The target was a Rap1a immunity protein domain-containing protein from Bosea sp. 124.

Target sequence: MSVFRANTIALYLPLYFLGALVIANDVSAQTLTAGVVMEKMEAGDRYTYVAGIVEGLAHARFVKDNKDTQGRACIYTWFYDDKATLPKIYAAFEKYPGTLPGAVVGALAATKCGV

Starting nanobody, numbered sequentially rather than by an antibody scheme: DVQLVESGGGLVQAGGSLRLSCAASGFTVEDYFMYWGRQAPGKGREWVSGIVKNVDVTAYASSVKGRFTISRDNAKNTLYLQMNNLKPEDTALYYCVKRTDTRFLSFYSVNDDDYWGQGTQVTVSS

The predicted pose of the binder on its target:
């Protein structure tokens, strides 16, 4: 009985070190977060990057809607034809700098165009 | 009926300035991705500068960054290119271009299938 308890404690110690190791080791890989987009990209590159996200979201919506174009068209109109959209996206990137840009843009598109 | 009429080219000494204008008709300039292209003698068409539809986001080729400024006057339906500190290598026929695609932006390349004006000549002497 006591030998198995010692093994149980030893197992938990490696799990604690693995948890700490995961936190410490993965710091070297830079995630392209909303804050990095705002800090590191020049304005033209930032716009092109965000437009790429929007094109992906629009195509995914078209597929999800079984090739119905209404949701895709809403996303295109929201991004390309509404002057207020880009400032709102950039403000959201500033407000949530640790978040993935696709998640931020996707949430804003869903607010305007549903899912 | 789409028309693009470029003007403001001419002969200028190195270090000088010119402002090109592109009067557009048959469409609203703000609704389209617009750019300036140029073609030097014996060379292909080169993308110079572009402006995003509906917002004031601009981009420049590395060879002109800091010297050229693209702008848009929506009230006059006119696109501009302010060219400062001109160099002999800026000598070219300059075109105002309307992108046909209303969604896809390509800042650093021309498309021969876009709508091109007739061009205005810029000649920079040393």
């Amino acid at each position: 009985m006591s030998v198995f308890r010692a093994n149980t404690i030893a197992l938990y110690l490696p799990l604690y070190f693995l948890g700490a190791l995961v936190i410490a080791n993965d710091v070297s890989a830079q995630t392209l977060t909303a804050g990095v987009v705002m800090e590191k990209m020049e304005a033209g590159d930032r716009y092109t990057y965000v437009a790429g996200i929007v094109e992906g979201l629009a195509h995914a919506r078209f597929v999800k809607d079984n090739k119905d174009t209404q949701g895709r068209a809403c996303i295109y109109t929201w991004f390309y034809d509404d002057k207020a959209t880009l400032p709102k996206i950039y403000a959201a990137f500033e407000k949530y700098p640790g978040t993935l840009p696709g998640a931020v843009v996707g949430a804003l598109a869903a607010t305007k165009c549903g899912v | 009926d789409v028309q693009l009429v470029e003007s403001g080219g001419g002969l200028v000494q190195a270090g000088g300035s010119l402002r090109l204008s592109c009067a557009a008709s048959g469409f609203t300039v703000e609704d389209y991705f617009m750019y300036w292209g140029r073609q030097a003698p014996g060379k292909g068409r080169e993308w110079v500068s572009g402006i995003v539809k509906n917002v004031d986001v601009t981009a420049y080729a590395s060879s002109v960054k800091g010297r050229f400024t693209i702008s848009r006057d929506n009230a006059k339906n006119t696109l501009y290119l302010q060219m400062n500190n001109l160099k002999p290598e800026d000598t070219a026929l300059y075109y105002c271009v309307k992108r046909t695609d209303t969604r896809f932006l390509s800042f650093y390349s021309v498309n021969d299938d876009d709508y091109w004006g007739q061009g205005t000549q810029v000649t920079v002497s040393s």

All structures and changes in binding described here were predicted by computation, and none was measured.

## Trial 1: Positions 101 and 108

D101A+Y108N changed two residues in the binder's CDR3 loop. Asp101 had no consistent contact with the target, and Tyr108 only grazed the target's Asp45.

The variant was superior to the starting design by the score and became the incumbent, so both replacements were carried forward. Neither Ala101 nor Asn108 engaged the target consistently, which left the gain unexplained by contacts. An effect on the loop's own shape or charge was possible, but neither replacement was tested alone.

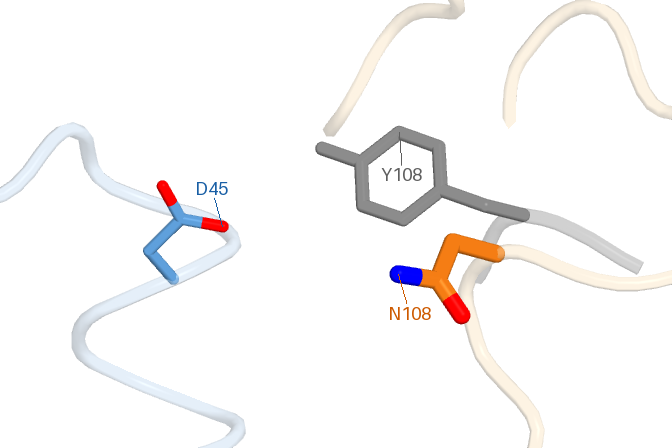
Y108N is shown near the target's Asp45, with the old side chain in gray, the new one in orange and target residues in blue. Each close-up shows one of several predicted models, with close polar atoms joined by dashes; the discussion ignores those that don't recur across predictions.

## Trial 2: Glycine at position 103

R103G removed a long, positively charged side chain from CDR3. Arg103 had formed a salt bridge with the target's Glu55, hydrogen-bonded to its Tyr76 and lain against both Tyr76 and Tyr80.

The modelled interface deteriorated, and the incumbent was kept. Gly103 made only glancing contact with the target's Glu55 and Tyr80. Arginine offers both a charged tip and a long stem that can cover aromatic rings, and glycine offers neither. The loss probably reflected this vacated space, although the trial could not separate charge from packing.

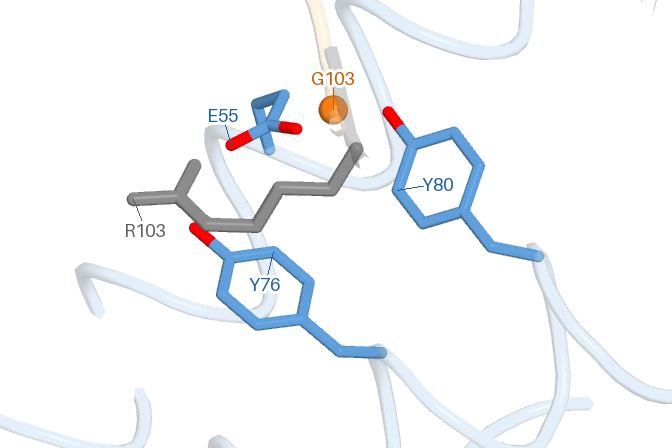
R103G is shown with the target's Glu55, Tyr76 and Tyr80.

## Trial 3: Positions 33 and 104

F33S+F104E exchanged two aromatic binder residues for polar ones. Phe33, in CDR1, had rested against the target's Tyr47 and Tyr80. Phe104, in CDR3, had leaned on the target's Glu55 while its backbone hydrogen-bonded to Tyr80.

This pair was inferior to the incumbent by the score. Neither Ser33 nor Glu104 held a lasting contact, and the binder's Phe107 came away from the target's Gly44. Serine was probably too small to reach the tyrosines, and glutamate may have been repelled by the target's Glu55, but either replacement could have accounted for the decline.

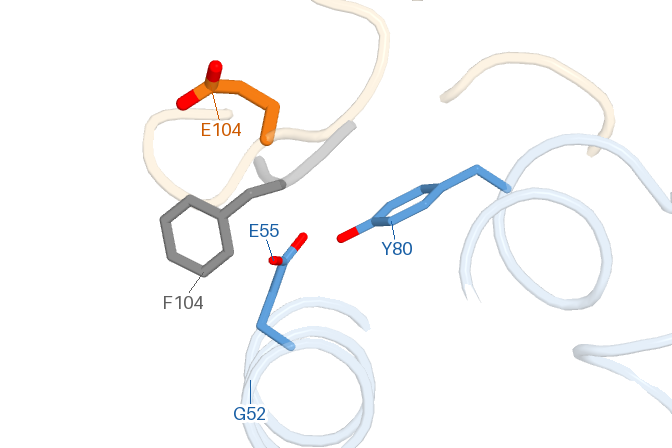
F104E is shown with the target's Gly52, Glu55 and Tyr80.

## Trial 4: Phenylalanine at position 103

R103F put an aromatic ring in place of the CDR3 arginine that had paired with the target's Glu55, hydrogen-bonded to Tyr76 and covered parts of Tyr76 and Tyr80.

By the score the variant was about level with the incumbent, which stayed in place. Phe103 lost the polar interactions but still sat against the target's Tyr80, and the binder's Phe104 gained contact with the target's Tyr47. Set beside the glycine result, this suggested that the salt bridge was dispensable when a large side chain supplied packing in its place.

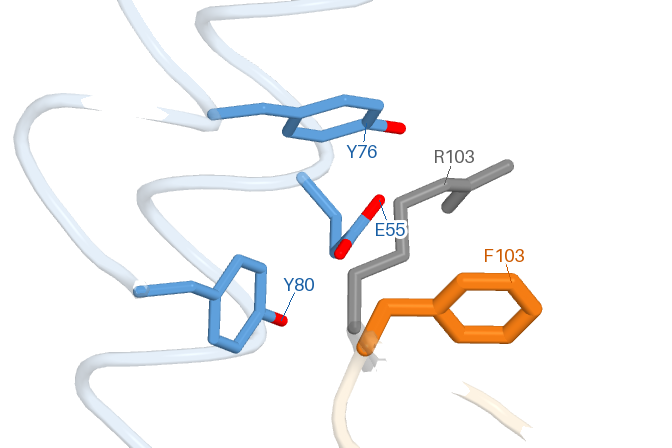
R103F is shown beside the target's Glu55, Tyr76 and Tyr80.

## Trial 5: Positions 30 and 103

E30D+R103G shortened an acidic side chain in CDR1 and again removed the CDR3 arginine. Glu30 had formed a salt bridge with the target's Lys83, while Arg103 had engaged the target's Glu55, Tyr76 and Tyr80.

The modelled interface deteriorated sharply relative to the incumbent. Asp30 kept the salt bridge, Gly103 only brushed the target's Glu55 and Tyr80, and the binder's Phe107 lost its contact with the target's Gly44. The decline exceeded that of R103G alone, which suggested an added cost from E30D in this background. The shorter side chain may have held its salt bridge only by shifting the binder.

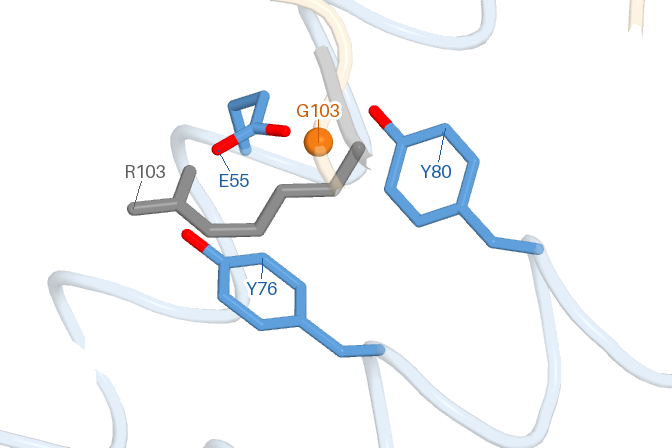
R103G, one replacement of this pair, is shown with the target's Glu55, Tyr76 and Tyr80.

## Trial 6: Valine at position 53

K53V placed a short, branched, neutral residue in CDR2. Lys53 had run along the target's Tyr80 and formed a salt bridge with its Asp81.

The variant was far inferior to the incumbent by the score. It could not be placed reliably on the target, so no contacts could be assigned to Val53. Lysine probably suited this site because its hydrocarbon stem could lie on the tyrosine while its amine reached the adjacent acid. Valine had neither that reach nor the charge.

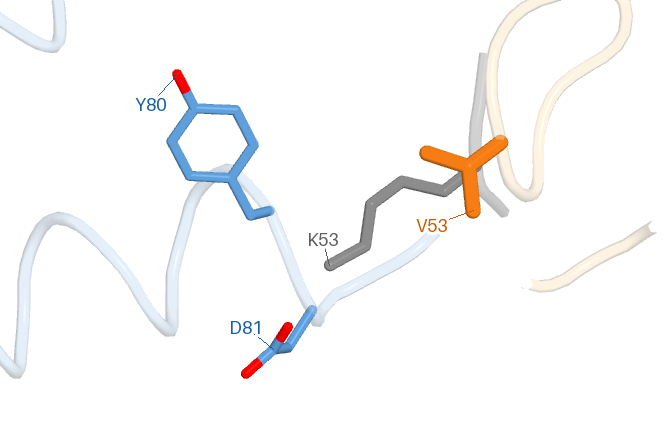
K53V is shown with the target's Tyr80 and Asp81.

## Trial 7: Proline at position 57

V57P altered a CDR2 residue that had nestled against the target's Ala43 and Tyr47.

A large deterioration of the modelled interface followed, and the replacement was dropped. Pro57 touched the target's Leu86 instead. Contacts also changed in CDR3, where Phe104 met the target's Tyr47 and Leu105 met its Glu55. Proline restricts the backbone and lacks an amide hydrogen, so it may have reshaped CDR2 and altered how the binder sat. The new contacts evidently did not make up for the disturbance.

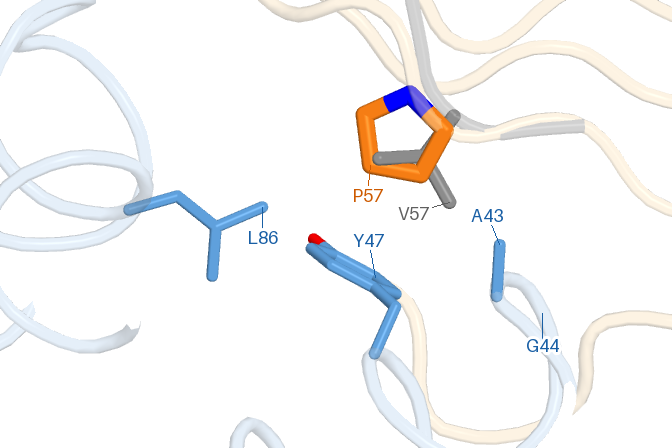
V57P is shown with the target's Ala43, Gly44, Tyr47 and Leu86.

## Trial 8: Positions 30 and 105

E30Q+L105D removed a negative charge from CDR1 and added one to CDR3. Glu30 had paired with the target's Lys83, and Leu105 had only skimmed the target's Thr48 and Tyr80.

By the score this design was greatly inferior to the incumbent, and no dependable binding geometry emerged. Glutamine could not preserve a salt bridge, and aspartate may have been costly to bring near a surface bearing tyrosines and acidic residues. With no contacts to inspect and neither replacement tried alone, both explanations remained tentative.

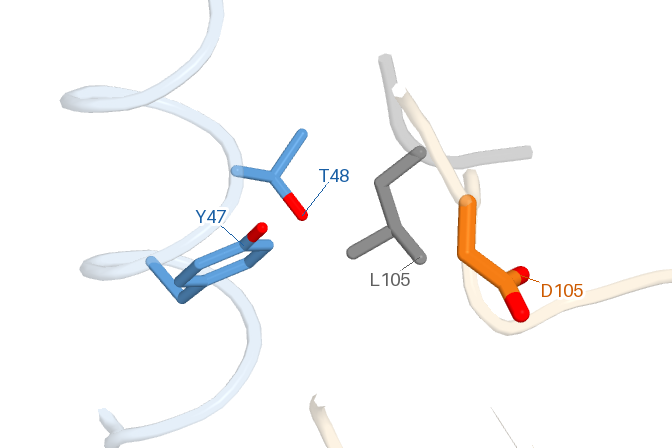
L105D is shown with the target's Tyr47 and Thr48.

## Trial 9: Positions 53 and 103

K53L+R103Y made two basic binder residues neutral while keeping them bulky. Lys53 in CDR2 had formed a salt bridge with the target's Asp81, and Arg103 in CDR3 had formed one with its Glu55. Both had lain on the target's Tyr80, and the arginine had also engaged Tyr76.

The modelled interface deteriorated severely, and the binder's position on the target became uncertain. Since an aromatic residue had been tolerated at position 103, whereas valine at 53 had been very damaging, the loss of Lys53 was the likelier cause. Tyrosine's extra hydroxyl, or the removal of both charges together, could also have contributed.

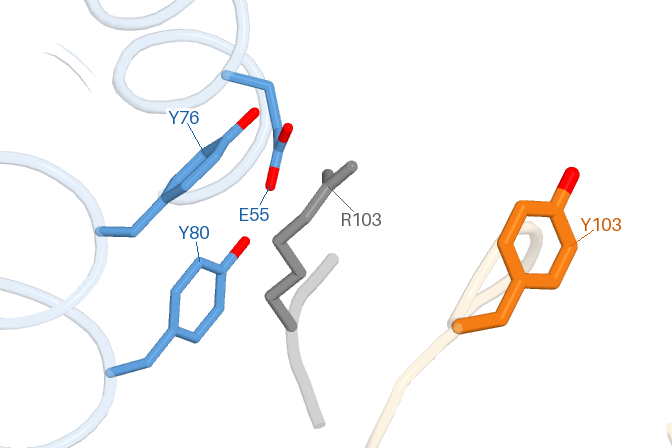
R103Y is shown with the target's Glu55, Tyr76 and Tyr80, with the variant superimposed on the earlier design's pose.

## Trial 10: Glutamate at position 52

V52E introduced an acid into CDR2, where Val52 had pressed against the target's Tyr47.

The result was much inferior to the incumbent by the score, and the prediction settled on no trustworthy arrangement of the complex. A small nonpolar side chain can sit against an aromatic ring at little cost, whereas a carboxylate must shed tightly held water to do so. Glutamate was probably both too polar and too long for the space.

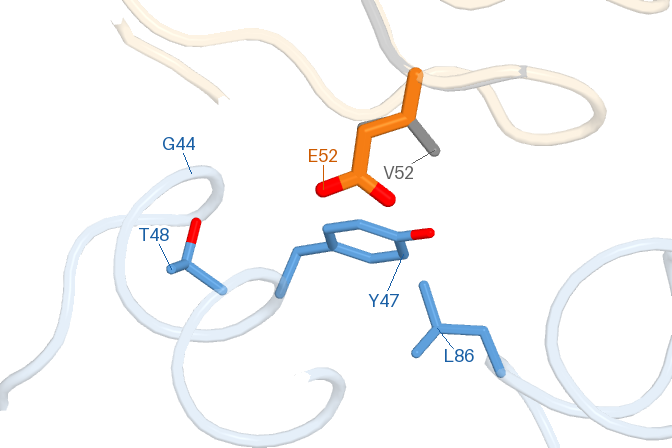
V52E is shown with the target's Gly44, Tyr47, Thr48 and Leu86, with the variant overlaid on the earlier design's pose.

## Trial 11: Leucine at position 33

F33L kept this CDR1 position hydrophobic but removed the ring that had contacted the target's Tyr47 and Tyr80.

The modelled interface deteriorated markedly, and the incumbent stood. Leu33 found no stable partner, although the binder's Phe104 and Leu105 picked up contacts with the target's Tyr47 and Glu55, respectively. Like serine earlier, leucine failed to span the tyrosines, suggesting that the site called for a ring's reach and flat shape. The contacts did not explain why this conservative replacement cost more than F33S+F104E.

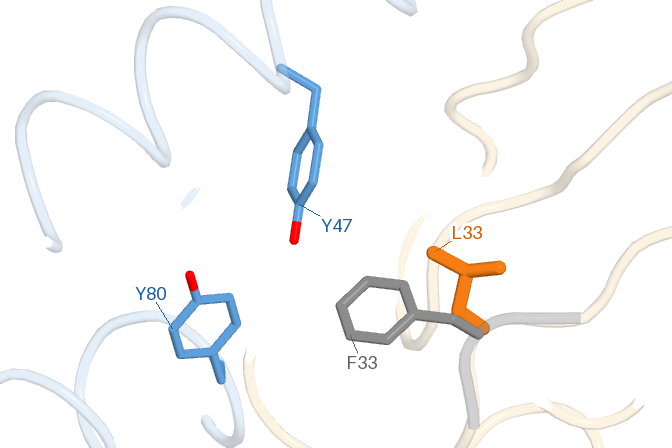
F33L is shown with the target's Tyr47 and Tyr80.

## Trial 12: Lysine at position 54

N54K lengthened a CDR2 side chain and gave it a positive charge. Asn54 had hydrogen-bonded to the backbone of the target's Tyr80 and rested on its Lys83.

The modelled interface improved greatly, and the variant became the incumbent, carrying N54K forward with D101A+Y108N. Lys54 gave up the hydrogen bond and lay against the target's Asp81 and Lys83, while the binder's Val55 also gained contact with Lys83. The longer side chain probably fitted this patch more closely. Extra positive charge near the target's Asp81 may have helped too, although no salt bridge from Lys54 was predicted.

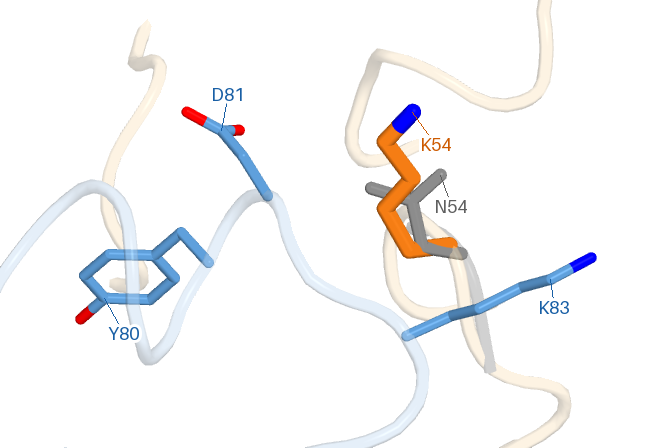
N54K is shown with the target's Tyr80, Asp81 and Lys83.

## Trial 13: Positions 52 and 103

V52P+R103E put proline into CDR2 and reversed a charge in CDR3. Val52 had touched the target's Tyr47. Arg103 had lain across the target's Glu55, Tyr76 and Tyr80, with a salt bridge to the first and a hydrogen bond to the second.

Against the new incumbent, the pair was far inferior by the score. Pro52 still reached the target's Tyr47, but Glu103 retained only packing against Tyr76. Repulsion from the target's Glu55 and lost coverage of Tyr80 were plausible causes, though backbone strain from the proline could not be excluded.

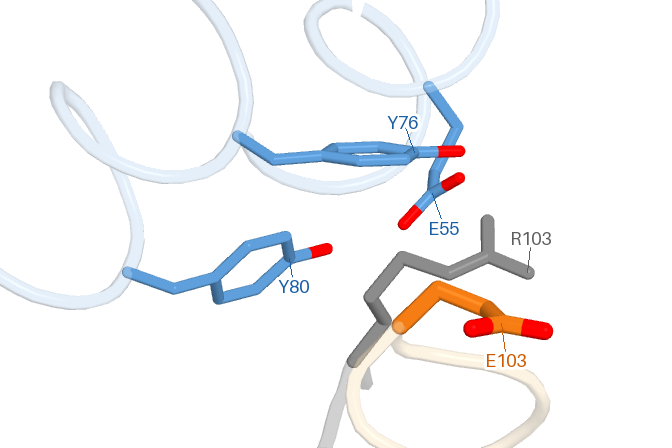
R103E is shown with the target's Glu55, Tyr76 and Tyr80.

## Trial 14: Positions 53 and 57

K53G+V57W removed one CDR2 side chain and enlarged another. Lys53 had engaged the target's Tyr80 and Asp81, and Val57 had fitted against its Ala43 and Tyr47.

There was a steep deterioration in the modelled interface, with no well-defined placement of the binder. Glycine could not supply lysine's packing or salt bridge, in keeping with the earlier results at position 53. Tryptophan may also have been too large for the valine's space, but its share of the loss was unknown.

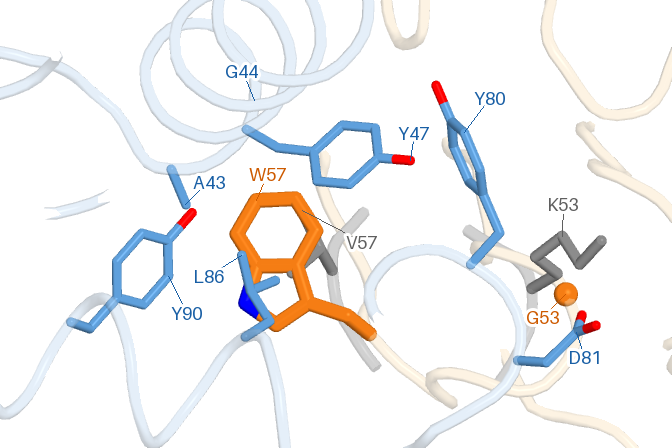
K53G+V57W is shown with the target's Ala43, Gly44, Tyr47, Tyr80, Asp81, Leu86 and Tyr90.

## Trial 15: Positions 55 and 107

V55I+F107L exchanged hydrophobic residues in two loops. Val55 in CDR2 had contacted the target's Lys83 and Leu86, and Phe107 in CDR3 had lain over the target's Gly44.

The score placed this variant as greatly inferior to the incumbent. Ile55 kept the valine's partners and added the target's Tyr47, while Leu107 still met Gly44, so the contacts offered no clear explanation. Isoleucine may have crowded the tyrosine, or leucine may have covered the flat surface at the glycine less well than a ring.

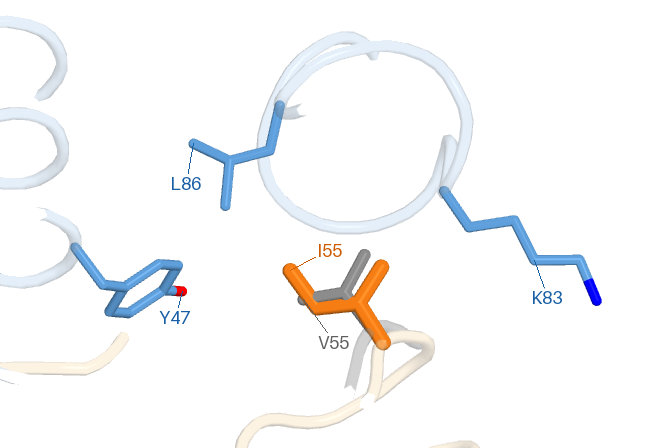
V55I is shown with the target's Tyr47, Lys83 and Leu86.

## Trial 16: Positions 52 and 53

V52F+K53R enlarged adjacent CDR2 residues while preserving their general chemistry. Val52 had sat on the target's Tyr47, and Lys53 had combined packing against Tyr80 with a salt bridge to Asp81.

The modelled interface deteriorated heavily. Phe52 contacted the target's Gly44 and Tyr47, and Arg53 kept the salt bridge and hydrogen-bonded to the backbone of Tyr80. The binder's Val55 moved from the target's Lys83 to Tyr47, and its Phe107 gained the target's Asp45. Meanwhile the binder's Phe33 and Val57 lost contact with the target's Tyr80 and Tyr47, respectively. Added bulk at either position probably pushed these neighbours out of their previous fit.

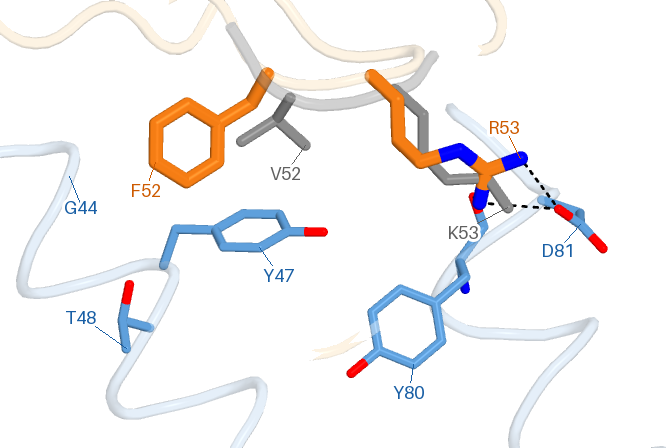
V52F+K53R is shown with the target's Gly44, Tyr47, Thr48, Tyr80 and Asp81.

## Trial 17: Positions 33 and 107

F33G+F107P removed a ring from each of CDR1 and CDR3. Phe33 had spanned the target's Tyr47 and Tyr80, and Phe107 had covered its Gly44.

This design was far inferior to the incumbent by the score. Gly33 had no persistent contact, Pro107 only grazed the target's Thr48, and the binder's Phe104 lost its packing against the target's Ala51. The result agreed with the apparent need for a ring at position 33, while proline may additionally have distorted CDR3.

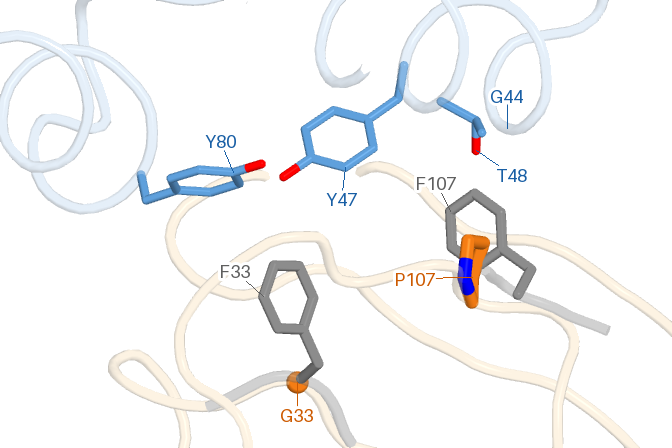
F33G+F107P is shown with the target's Gly44, Tyr47, Thr48 and Tyr80.

## Trial 18: Positions 55 and 104

V55I+F104L enlarged a CDR2 side chain and reduced one in CDR3. Val55 had touched the target's Lys83 and Leu86. In the incumbent, Phe104 had sat among the target's Tyr47, Thr48, Ala51 and Tyr80, with its backbone hydrogen-bonded to Tyr80.

The modelled interface deteriorated greatly, and the incumbent was retained. Ile55 kept the same partners, but Leu104 made only a backbone hydrogen bond to the target's Tyr47. The binder's Leu105 gained packing against the target's Ala51 and a backbone hydrogen bond to Thr48. CDR3 had probably rearranged on losing the ring. However, both variants containing V55I had suffered large losses, so that replacement could not be assumed harmless.

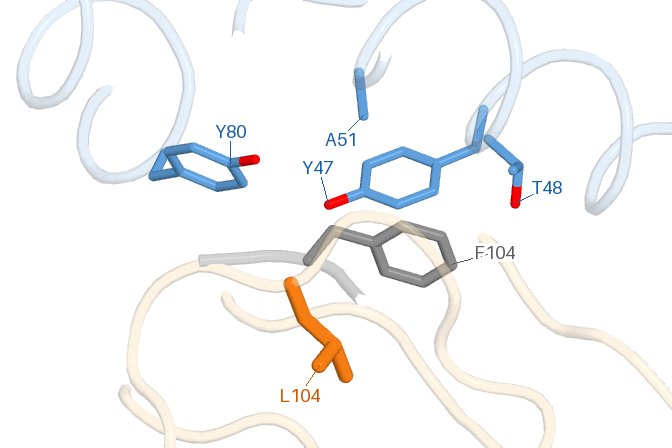
F104L is shown with the target's Tyr47, Thr48, Ala51 and Tyr80.

## The final design and the target's preferences

The best design was the incumbent from trial 12, carrying N54K+D101A+Y108N. It was far superior to the starting nanobody by the score, and its interface was predicted with confidence.

Final sequence: DVQLVESGGGLVQAGGSLRLSCAASGFTVEDYFMYWGRQAPGKGREWVSGIVKKVDVTAYASSVKGRFTISRDNAKNTLYLQMNNLKPEDTALYYCVKRTATRFLSFNSVNDDDYWGQGTQVTVSS

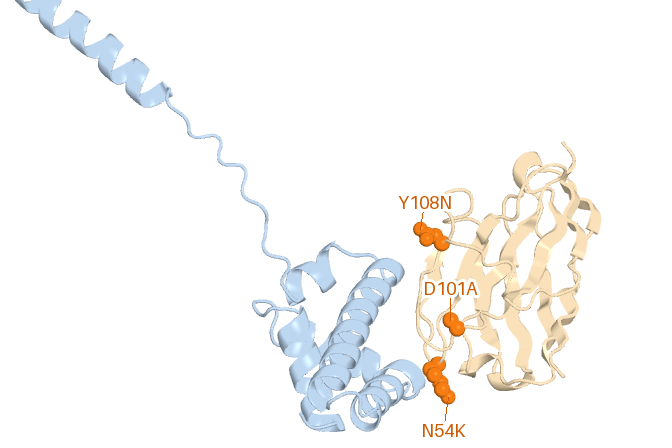
The whole final complex is shown with the target in pale blue, the binder in pale orange and the side chains that differ from the start as orange spheres.

The predictions favored a binder that closely covered the target's Tyr47 and Tyr80. The binder's Phe33 touched both, and even leucine could not substitute for it. Its Phe104 also reached these tyrosines, along with the target's Thr48 and Ala51, while its Phe107 lay over the target's Gly44. Rings appeared preferable at 104 and 107, though that evidence came only from paired replacements.

Near the target's Asp81, the predictions favored lysines at binder positions 53 and 54, the first forming a salt bridge and the second giving the largest predicted gain. Binder position 103 needed a large side chain against the target's Tyr80, with arginine and phenylalanine about equal. Compact valines at binder positions 52, 55 and 57 filled in against the target's Ala43, Tyr47, Lys83 and Leu86. The framework's Lys65 paired with the target's Glu42 but was never varied, and the binder's Ala101 and Asn108 were favored together without steady contacts.

The predictions argued against shrinking the aromatic residues, neutralizing position 53, or placing an acid at 52, proline at 57 or glycine at 103. Acids at 103 to 105 and extra bulk at the CDR2 valines appeared only in inferior pairs and also warranted caution. New contacts often accompanied a worse result, so preserving the fit around the target's tyrosines was a better guide to predicted binding than adding contacts.